# Reading the interface of a minibinder for UPF0102 protein H0T73_09090

The starting design is a 68-residue minibinder modelled against UPF0102 protein H0T73_09090 from Chloroflexota. Nothing here is measured in a lab: every structure and every effect is computed.

Target sequence: MGRRDLHARGNRGELWAARALRAAGYRILARRWRIPGGEIDLIAEDGDGYAFVEVKTRQDHRFGSPEAAVGRRKLARLHRAAEQWLADEVGDAPVAWRVDVVAVEMDAHQGALPRRITIFRYFEV

Starting design: SDEAFFLAMIALAYLKNPGKKIITVDSDMIKALKNKKPKEKAKKILKKALKKDSSNKEQIEEALKALD

Structure prediction before any mutation:
Amino acid sequence: MGRRDLHARGNRGELWAARALRAAGYRILARRWRIPGGEIDLIAEDGDGYAFVEVKTRQDHRFGSPEAAVGRRKLARLHRAAEQWLADEVGDAPVAWRVDVVAVEMDAHQGALPRRITIFRYFEV
Amino acid sequence: SDEAFFLAMIALAYLKNPGKKIITVDSDMIKALKNKKPKEKAKKILKKALKKDSSNKEQIEEALKALD
Repeated sequence: MGRRDLHARGNRGELWAARALRAAGYRILARRWRIPGGEIDLIAEDGDGYAFVEVKTRQDHRFGSPEAAVGRRKLARLHRAAEQWLADEVGDAPVAWRVDVVAVEMDAHQGALPRRITIFRYFEV
Repeated sequence: SDEAFFLAMIALAYLKNPGKKIITVDSDMIKALKNKKPKEKAKKILKKALKKDSSNKEQIEEALKALD
């Protein structure tokens, strides 16, 4: 599987994550938002506040859950990016926010539908 | 479509357990929604939620559209 195929699958995983979040009552505010040293796959909100979302995609024939790859360093980078976005778009007002993870398990032999999606609200290591 | 049923299952999982921290749906659940009785039951749940839950109205309406 080439590098271009991995990028295409990553894009589909993020697209499916956004669709799943909308079905679960989120409103998507931004995608692939970046600063130096940090990036956020999806930024959303629901009735509980802002959600800064990391999307993890895994092929069906791999072992291990996709969210297992989210460690302390990744969360620290995500928190830094989240604080910058809040400063830019919301300002100094205190607002509720959290980190969510969406794990997308794609079927390597079927391209249209994920095998499983899991939304982890309030994700902690 | 299978995509629509998959998304409807996510909406149902959210609505059945509000505040649940982990929401999981897998594609094997599509068979359950293709049967007439589970589909009718899912619609009843969503219609009841629509009367009770004004903050999730758009989510509920989209799920109802997905089920016909």

The binder's first helix lays E3, F6, L7, I10 and Y14 along a target helix running from W16 to A24, with Q59 reaching in from the binder's fourth helix. Alongside, binder residues K21 to S27 pair with the target's R115 to R121, strand against strand, through backbone hydrogen bonds.

Each step makes replacements in the working design, the best binder so far, and is judged against it.

## Step 1: I23T

How would I23T change the binder's engagement with the target?

Prediction: It weakens engagement, so I23 stays. Both residues at this strand position make the same backbone hydrogen bond to target I119, but binder Q59 loses its packing against target A23. The smaller, polar threonine may support the surrounding structure less well.

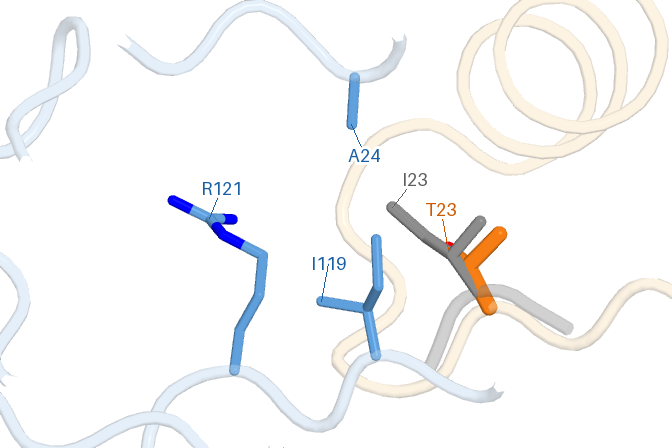
I23T near target A24, I119 and R121, with the old side chain gray, the new one orange and target residues blue. Dashes in these pictures mark polar contacts in a single prediction; some don't hold up in repeat predictions, and the text doesn't count them.

## Step 2: F6S

Is the interaction with the target likely to be reinforced by F6S?

Prediction: No, it is likely to be badly undermined, and F6 stays. The phenylalanine ring touches target W16, L113, P114 and I117, spanning the helix and strand sides of the site. With serine, the binder finds no reliable placement, probably because a small hydroxyl side chain cannot fill this hydrophobic space.

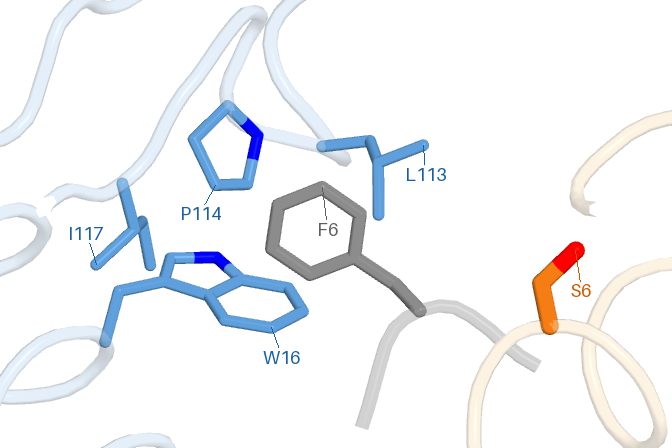
F6S laid onto the earlier design's pose, with target W16, L113, P114 and I117.

## Step 3: L7Y and K20Q

Is the L7Y, K20Q variant affinity-enhancing, affinity-reducing or neutral?

Prediction: Strongly affinity-reducing, and the pair is dropped. Binder L7 lies against target W16, R19 and A23, while loop residue K20 only grazes target R121. The variant's position on the target is uncertain. Crowding by the larger tyrosine is a plausible cause, though the two replacements are not separated.

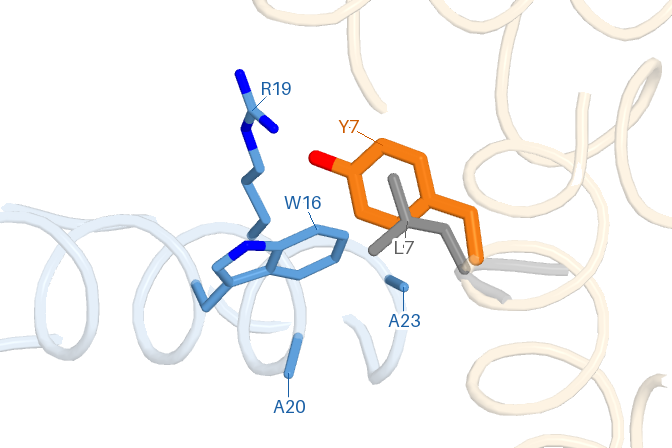
L7Y with target W16, R19, A20 and A23.

## Step 4: E3L and Q59M

Is the E3L, Q59M variant worth synthesizing for tighter binding?

Prediction: No, it probably binds worse, so neither is kept. Leucine retains E3's contact with target W16 but cannot form its salt bridge to target R19. Methionine still rests on target A23 and A24, without Q59's hydrogen bond to the A23 backbone. Binder L7 also loses touch with target W16. Either missing polar bond could contribute.

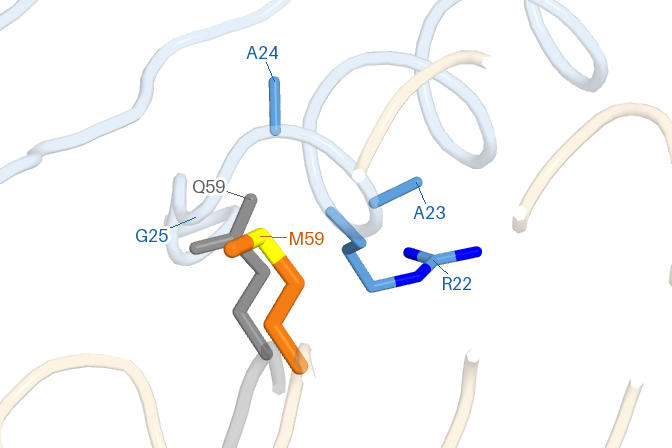
Q59M with target R22, A23, A24 and G25.

## Step 5: L7S and S27A

How is binding affected by L7S with S27A?

Prediction: Negatively, and the working design stands. Serine at position 7 hardly reaches target R19 and A23 and no longer packs against W16. Alanine at the start of the second helix keeps the backbone pairing with target R115, but loses S27's additional hydrogen bond and packing there. Binder E3's salt bridge also goes, and a new contact between binder D2 and target L113 apparently cannot compensate.

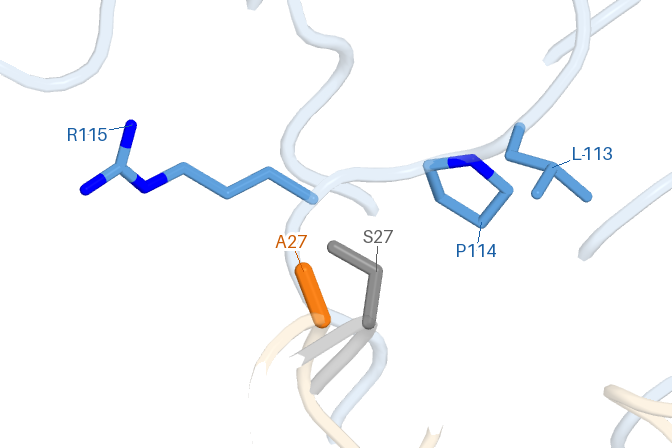
S27A with target L113, P114 and R115.

## Step 6: Y14K

How would Y14K change the binder's engagement with the target?

Prediction: It strengthens engagement, and K14 enters the working design. Lysine rests against target A24 as tyrosine does, and brings a positive charge near target R121, which would ordinarily be unfavorable. The contacts do not explain the gain.

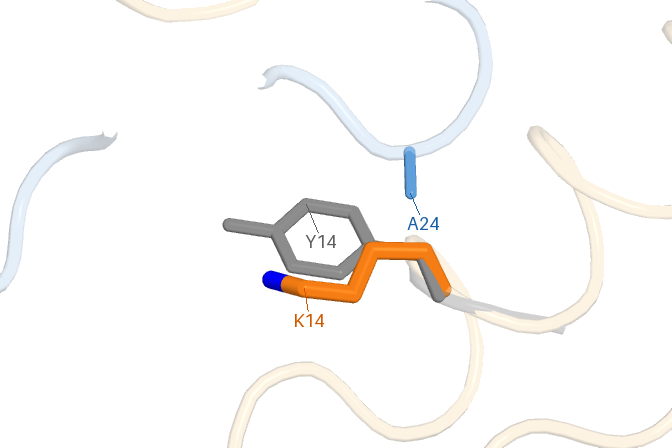
Y14K beside target A24.

## Step 7: E3D and D26P

Are E3D and D26P together likely to reinforce the interaction?

Prediction: No, they are likely to undermine it severely, and both are discarded. Binder E3 and D26 form salt bridges with target R19 and R116 respectively, and the variant has no dependable pose. Aspartate shortens the first side chain's reach, while proline removes the second's charge and constrains the strand's backbone. Either could be responsible.

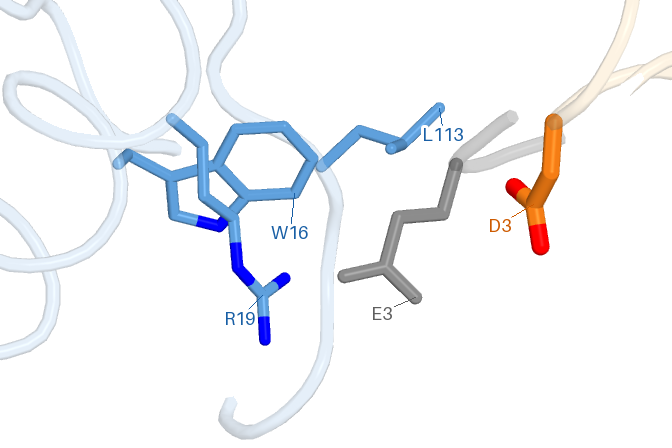
E3D laid onto the earlier design's pose, with target W16, R19 and L113.

## Step 8: D68S

Is the D68S variant affinity-enhancing, affinity-reducing or neutral?

Prediction: Essentially neutral, so D68 remains. This is the binder's last residue, and neither side chain makes lasting contact with the target, which probably explains why losing the charge matters little.

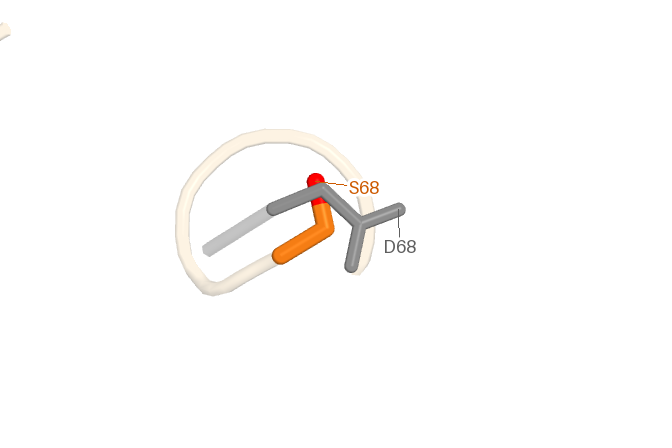
D68S, with no target residue near enough to show.

## Step 9: I22Q and N56M

Is the I22Q, N56M variant worth synthesizing for tighter binding?

Prediction: Yes, it is expected to bind much better, and both join the working design. On the binder's strand, glutamine keeps isoleucine's contact with target F120 and adds T118. In a binder loop, methionine reaches target A24 and G25, where asparagine has no stable contact.

The fourth helix also engages differently. Binder E58 and E62 gain salt bridges to target R22, and binder Q59 moves its hydrogen bond from the backbone of target A23 to that of R22. Binder D26 loses its packing against target R116 but keeps the salt bridge. The broader interface plausibly explains the gain, though neither replacement can be credited alone.

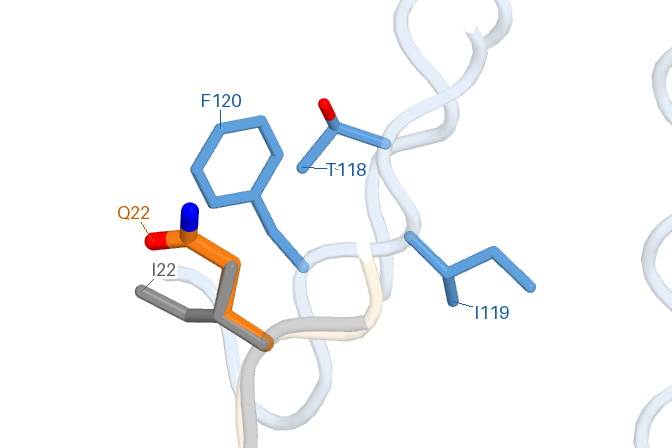
I22Q with target T118, I119 and F120.

## Step 10: K20E

How is binding affected by K20E?

Prediction: Hardly at all, and K20 is retained. A negative charge might seem a good match for target R121, but both side chains only brush it from this loop, and no salt bridge forms.

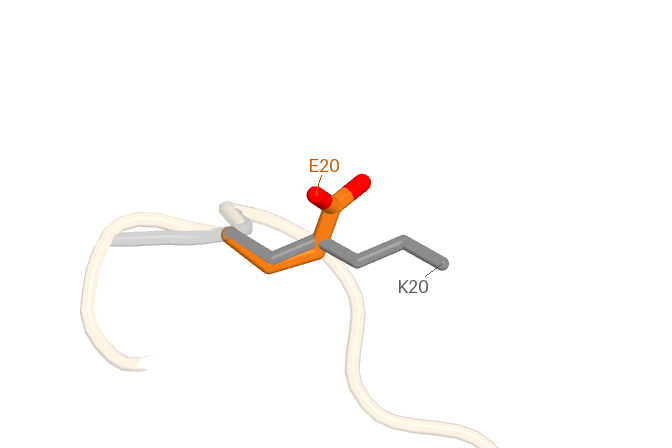
K20E, with no target residue near enough to show.

## Step 11: D2P and Q59G

How would D2P with Q59G change the binder's engagement?

Prediction: It weakens engagement greatly, and neither is kept. Position 2 only skims target L113 before and after. Glycine gives up Q59's hydrogen bond to target R22 and most of its contact with A23, and may loosen the fourth helix.

Binder E3 also loses its salt bridge, S27 a hydrogen bond to target R115, and M56 its contact with target G25. New packing of binder F6 and D26 against target R116 appears insufficient to offset this.

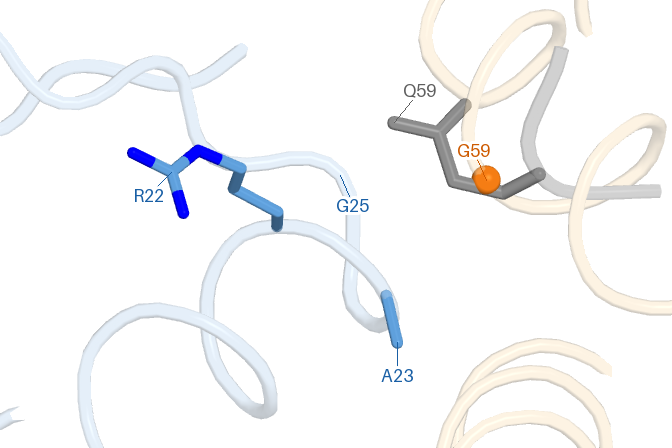
Q59G with target R22, A23 and G25.

## Step 12: D2E and Q59E

Is the interaction likely to be reinforced by D2E with Q59E?

Prediction: No, it is likely to be much weaker, so the pair is set aside. Position 2 again has only slight contact with target L113. Glutamate resembles glutamine in shape but lacks the amide NH₂ that can donate a hydrogen bond to a backbone carbonyl. E59 scarcely meets target R22 and A23, and the salt bridges from binder E58 and E62 disappear. This points toward position 59, although D2E is not tested alone.

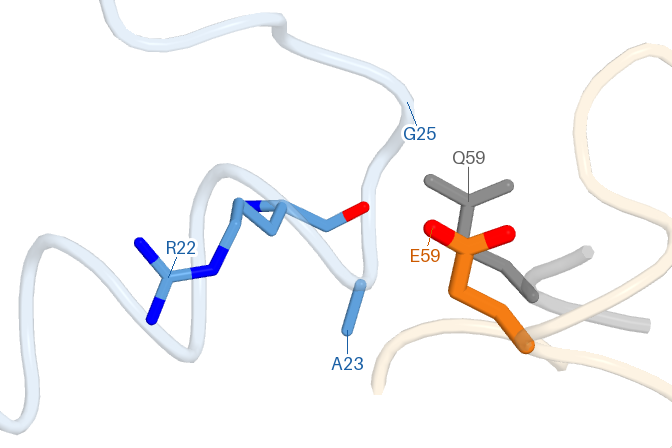
Q59E with target R22, A23 and G25.

## Step 13: Q59W

Is the Q59W variant affinity-enhancing, affinity-reducing or neutral?

Prediction: Strongly affinity-reducing, and Q59 stays. Tryptophan still contacts target A23, but the hydrogen bond to target R22 is lost along with both salt bridges to it. This lone replacement shows that position 59 matters in itself. Glutamine's size and hydrogen bonding may together seat the fourth helix.

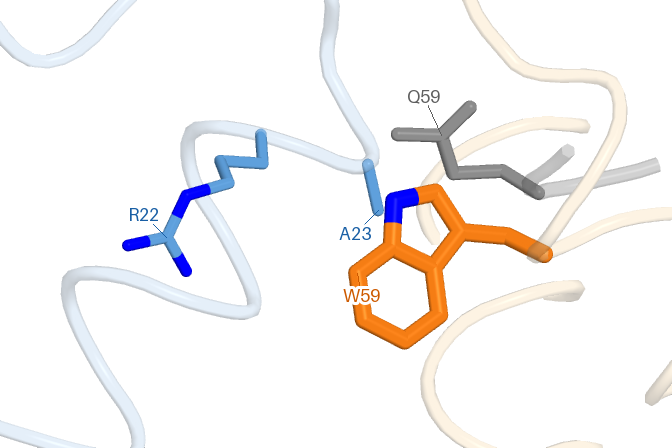
Q59W with target R22 and A23, the old binder laid onto the new pose.

## Step 14: E3F and L7K

Is the E3F, L7K variant worth synthesizing for tighter binding?

Prediction: No, it probably binds far worse, and both are dropped. The binder shifts on the target. Position 3 leaves target W16, L113 and the R19 salt bridge for R22 and A23, while lysine keeps only A23 of leucine's three partners.

Binder F6 loses target L113 and P114, and binder I10 loses target A20, although binder K21 gains packing against target R121. Removing a negative charge and adding a positive one near target R19 may help displace the helix.

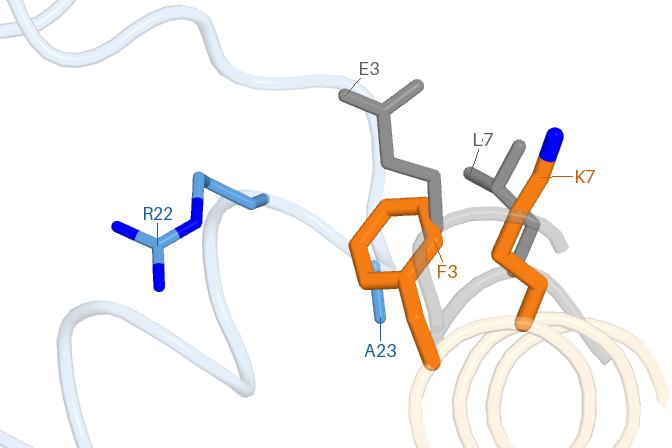
E3F and L7K with target R22 and A23, the old binder laid onto the new pose.

## Step 15: D28H

How is binding affected by D28H?

Prediction: Not appreciably, so D28 remains. Neither residue at this second-helix position holds a contact with the target. Binder D26 regains packing against target R116, with no evident benefit.

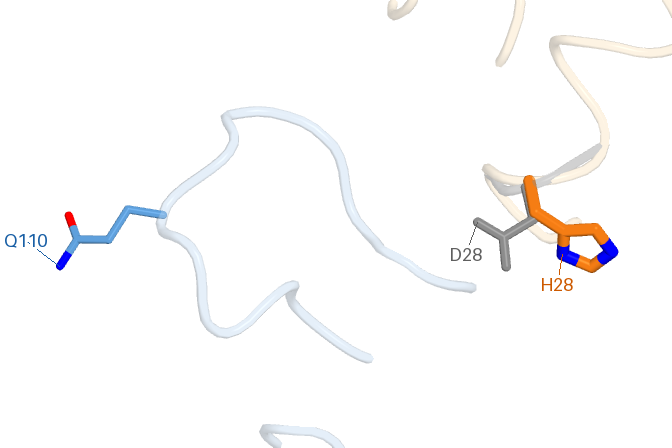
D28H near target Q110.

## Step 16: K14R and Q22M

How would K14R with Q22M change the binder's engagement?

Prediction: It leaves engagement about the same, and neither is adopted. Arginine keeps the contact with target A24 and adds a hydrogen bond to its backbone and a salt bridge to target D46, while remaining near the like-charged R121. Methionine covers target T118 and F120 as glutamine does. The extra bonds may be worth little, or the two replacements may offset each other.

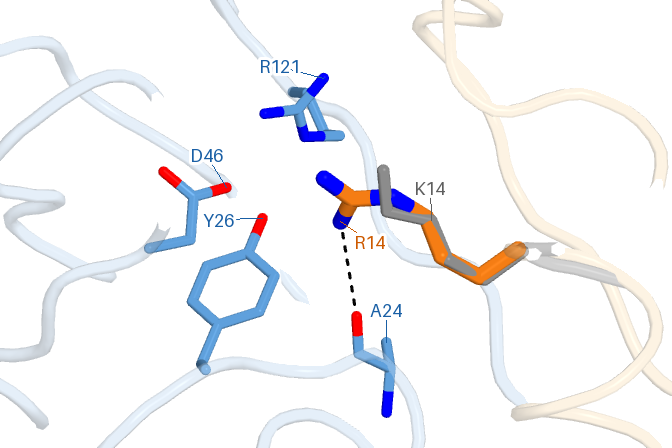
K14R with target A24, Y26, D46 and R121.

## Step 17: I10M

Is the interaction likely to be reinforced by I10M?

Prediction: No, it is likely left much as it is, and I10 stays. Methionine keeps target A20 and A23 and trades A24 for I119, while binder K14 no longer sits close to target R121. One hydrophobic side chain seems to serve about as well as the other.

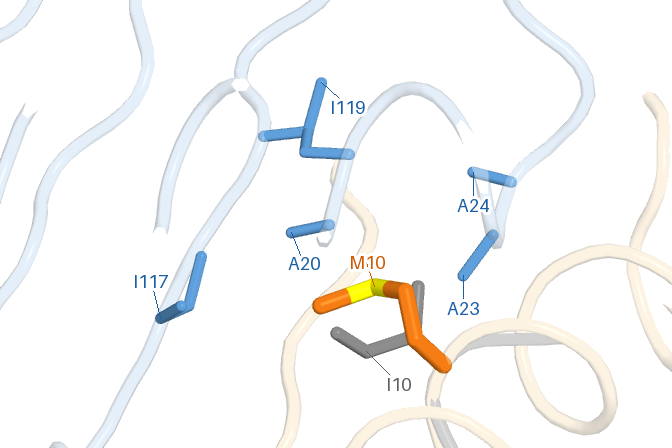
I10M with target A20, A23, A24, I117 and I119.

## The resulting design

The best design is the one from step 9, carrying Y14K, I22Q and N56M. Its interface is modelled with confidence, and it is predicted to bind far better than the start.

Final design: SDEAFFLAMIALAKLKNPGKKQITVDSDMIKALKNKKPKEKAKKILKKALKKDSSMKEQIEEALKALD

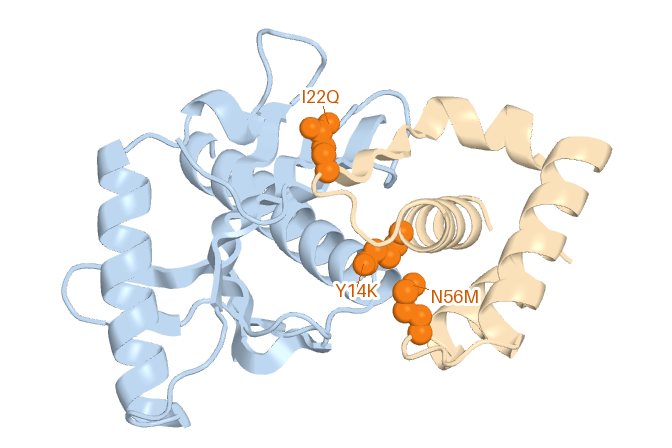
The final complex, with the target pale blue, the binder pale orange and the side chains that differ from the start as orange spheres.

## What this target wants from a binder

The predictions favor a hydrophobic face on the binder's first helix: phenylalanine at 6 between target W16 and I117, leucine at 7, and isoleucine or methionine at 10. Lysine is preferred to tyrosine at 14, for unclear reasons. Along the strand, they favor preserved backbone pairing, isoleucine at 23, and a long side chain such as glutamine or methionine at 22, over target T118 and F120.

The favored design meets target arginines with acidic side chains: E3 for R19, D26 for R116, and E58 and E62 for R22. Binder Q59 hydrogen-bonds to the target backbone, with M56 packed nearby. Support for the choices at 3, 7, 22, 26, 27 and 56 comes only from paired replacements.

The clearest things to avoid are serine at 6, threonine at 23 and tryptophan at 59, and every other variant that replaces Q59 is also predicted to bind worse. The replacements tried alone at 20, 28 and 68, which have little or no target contact, make little computed difference.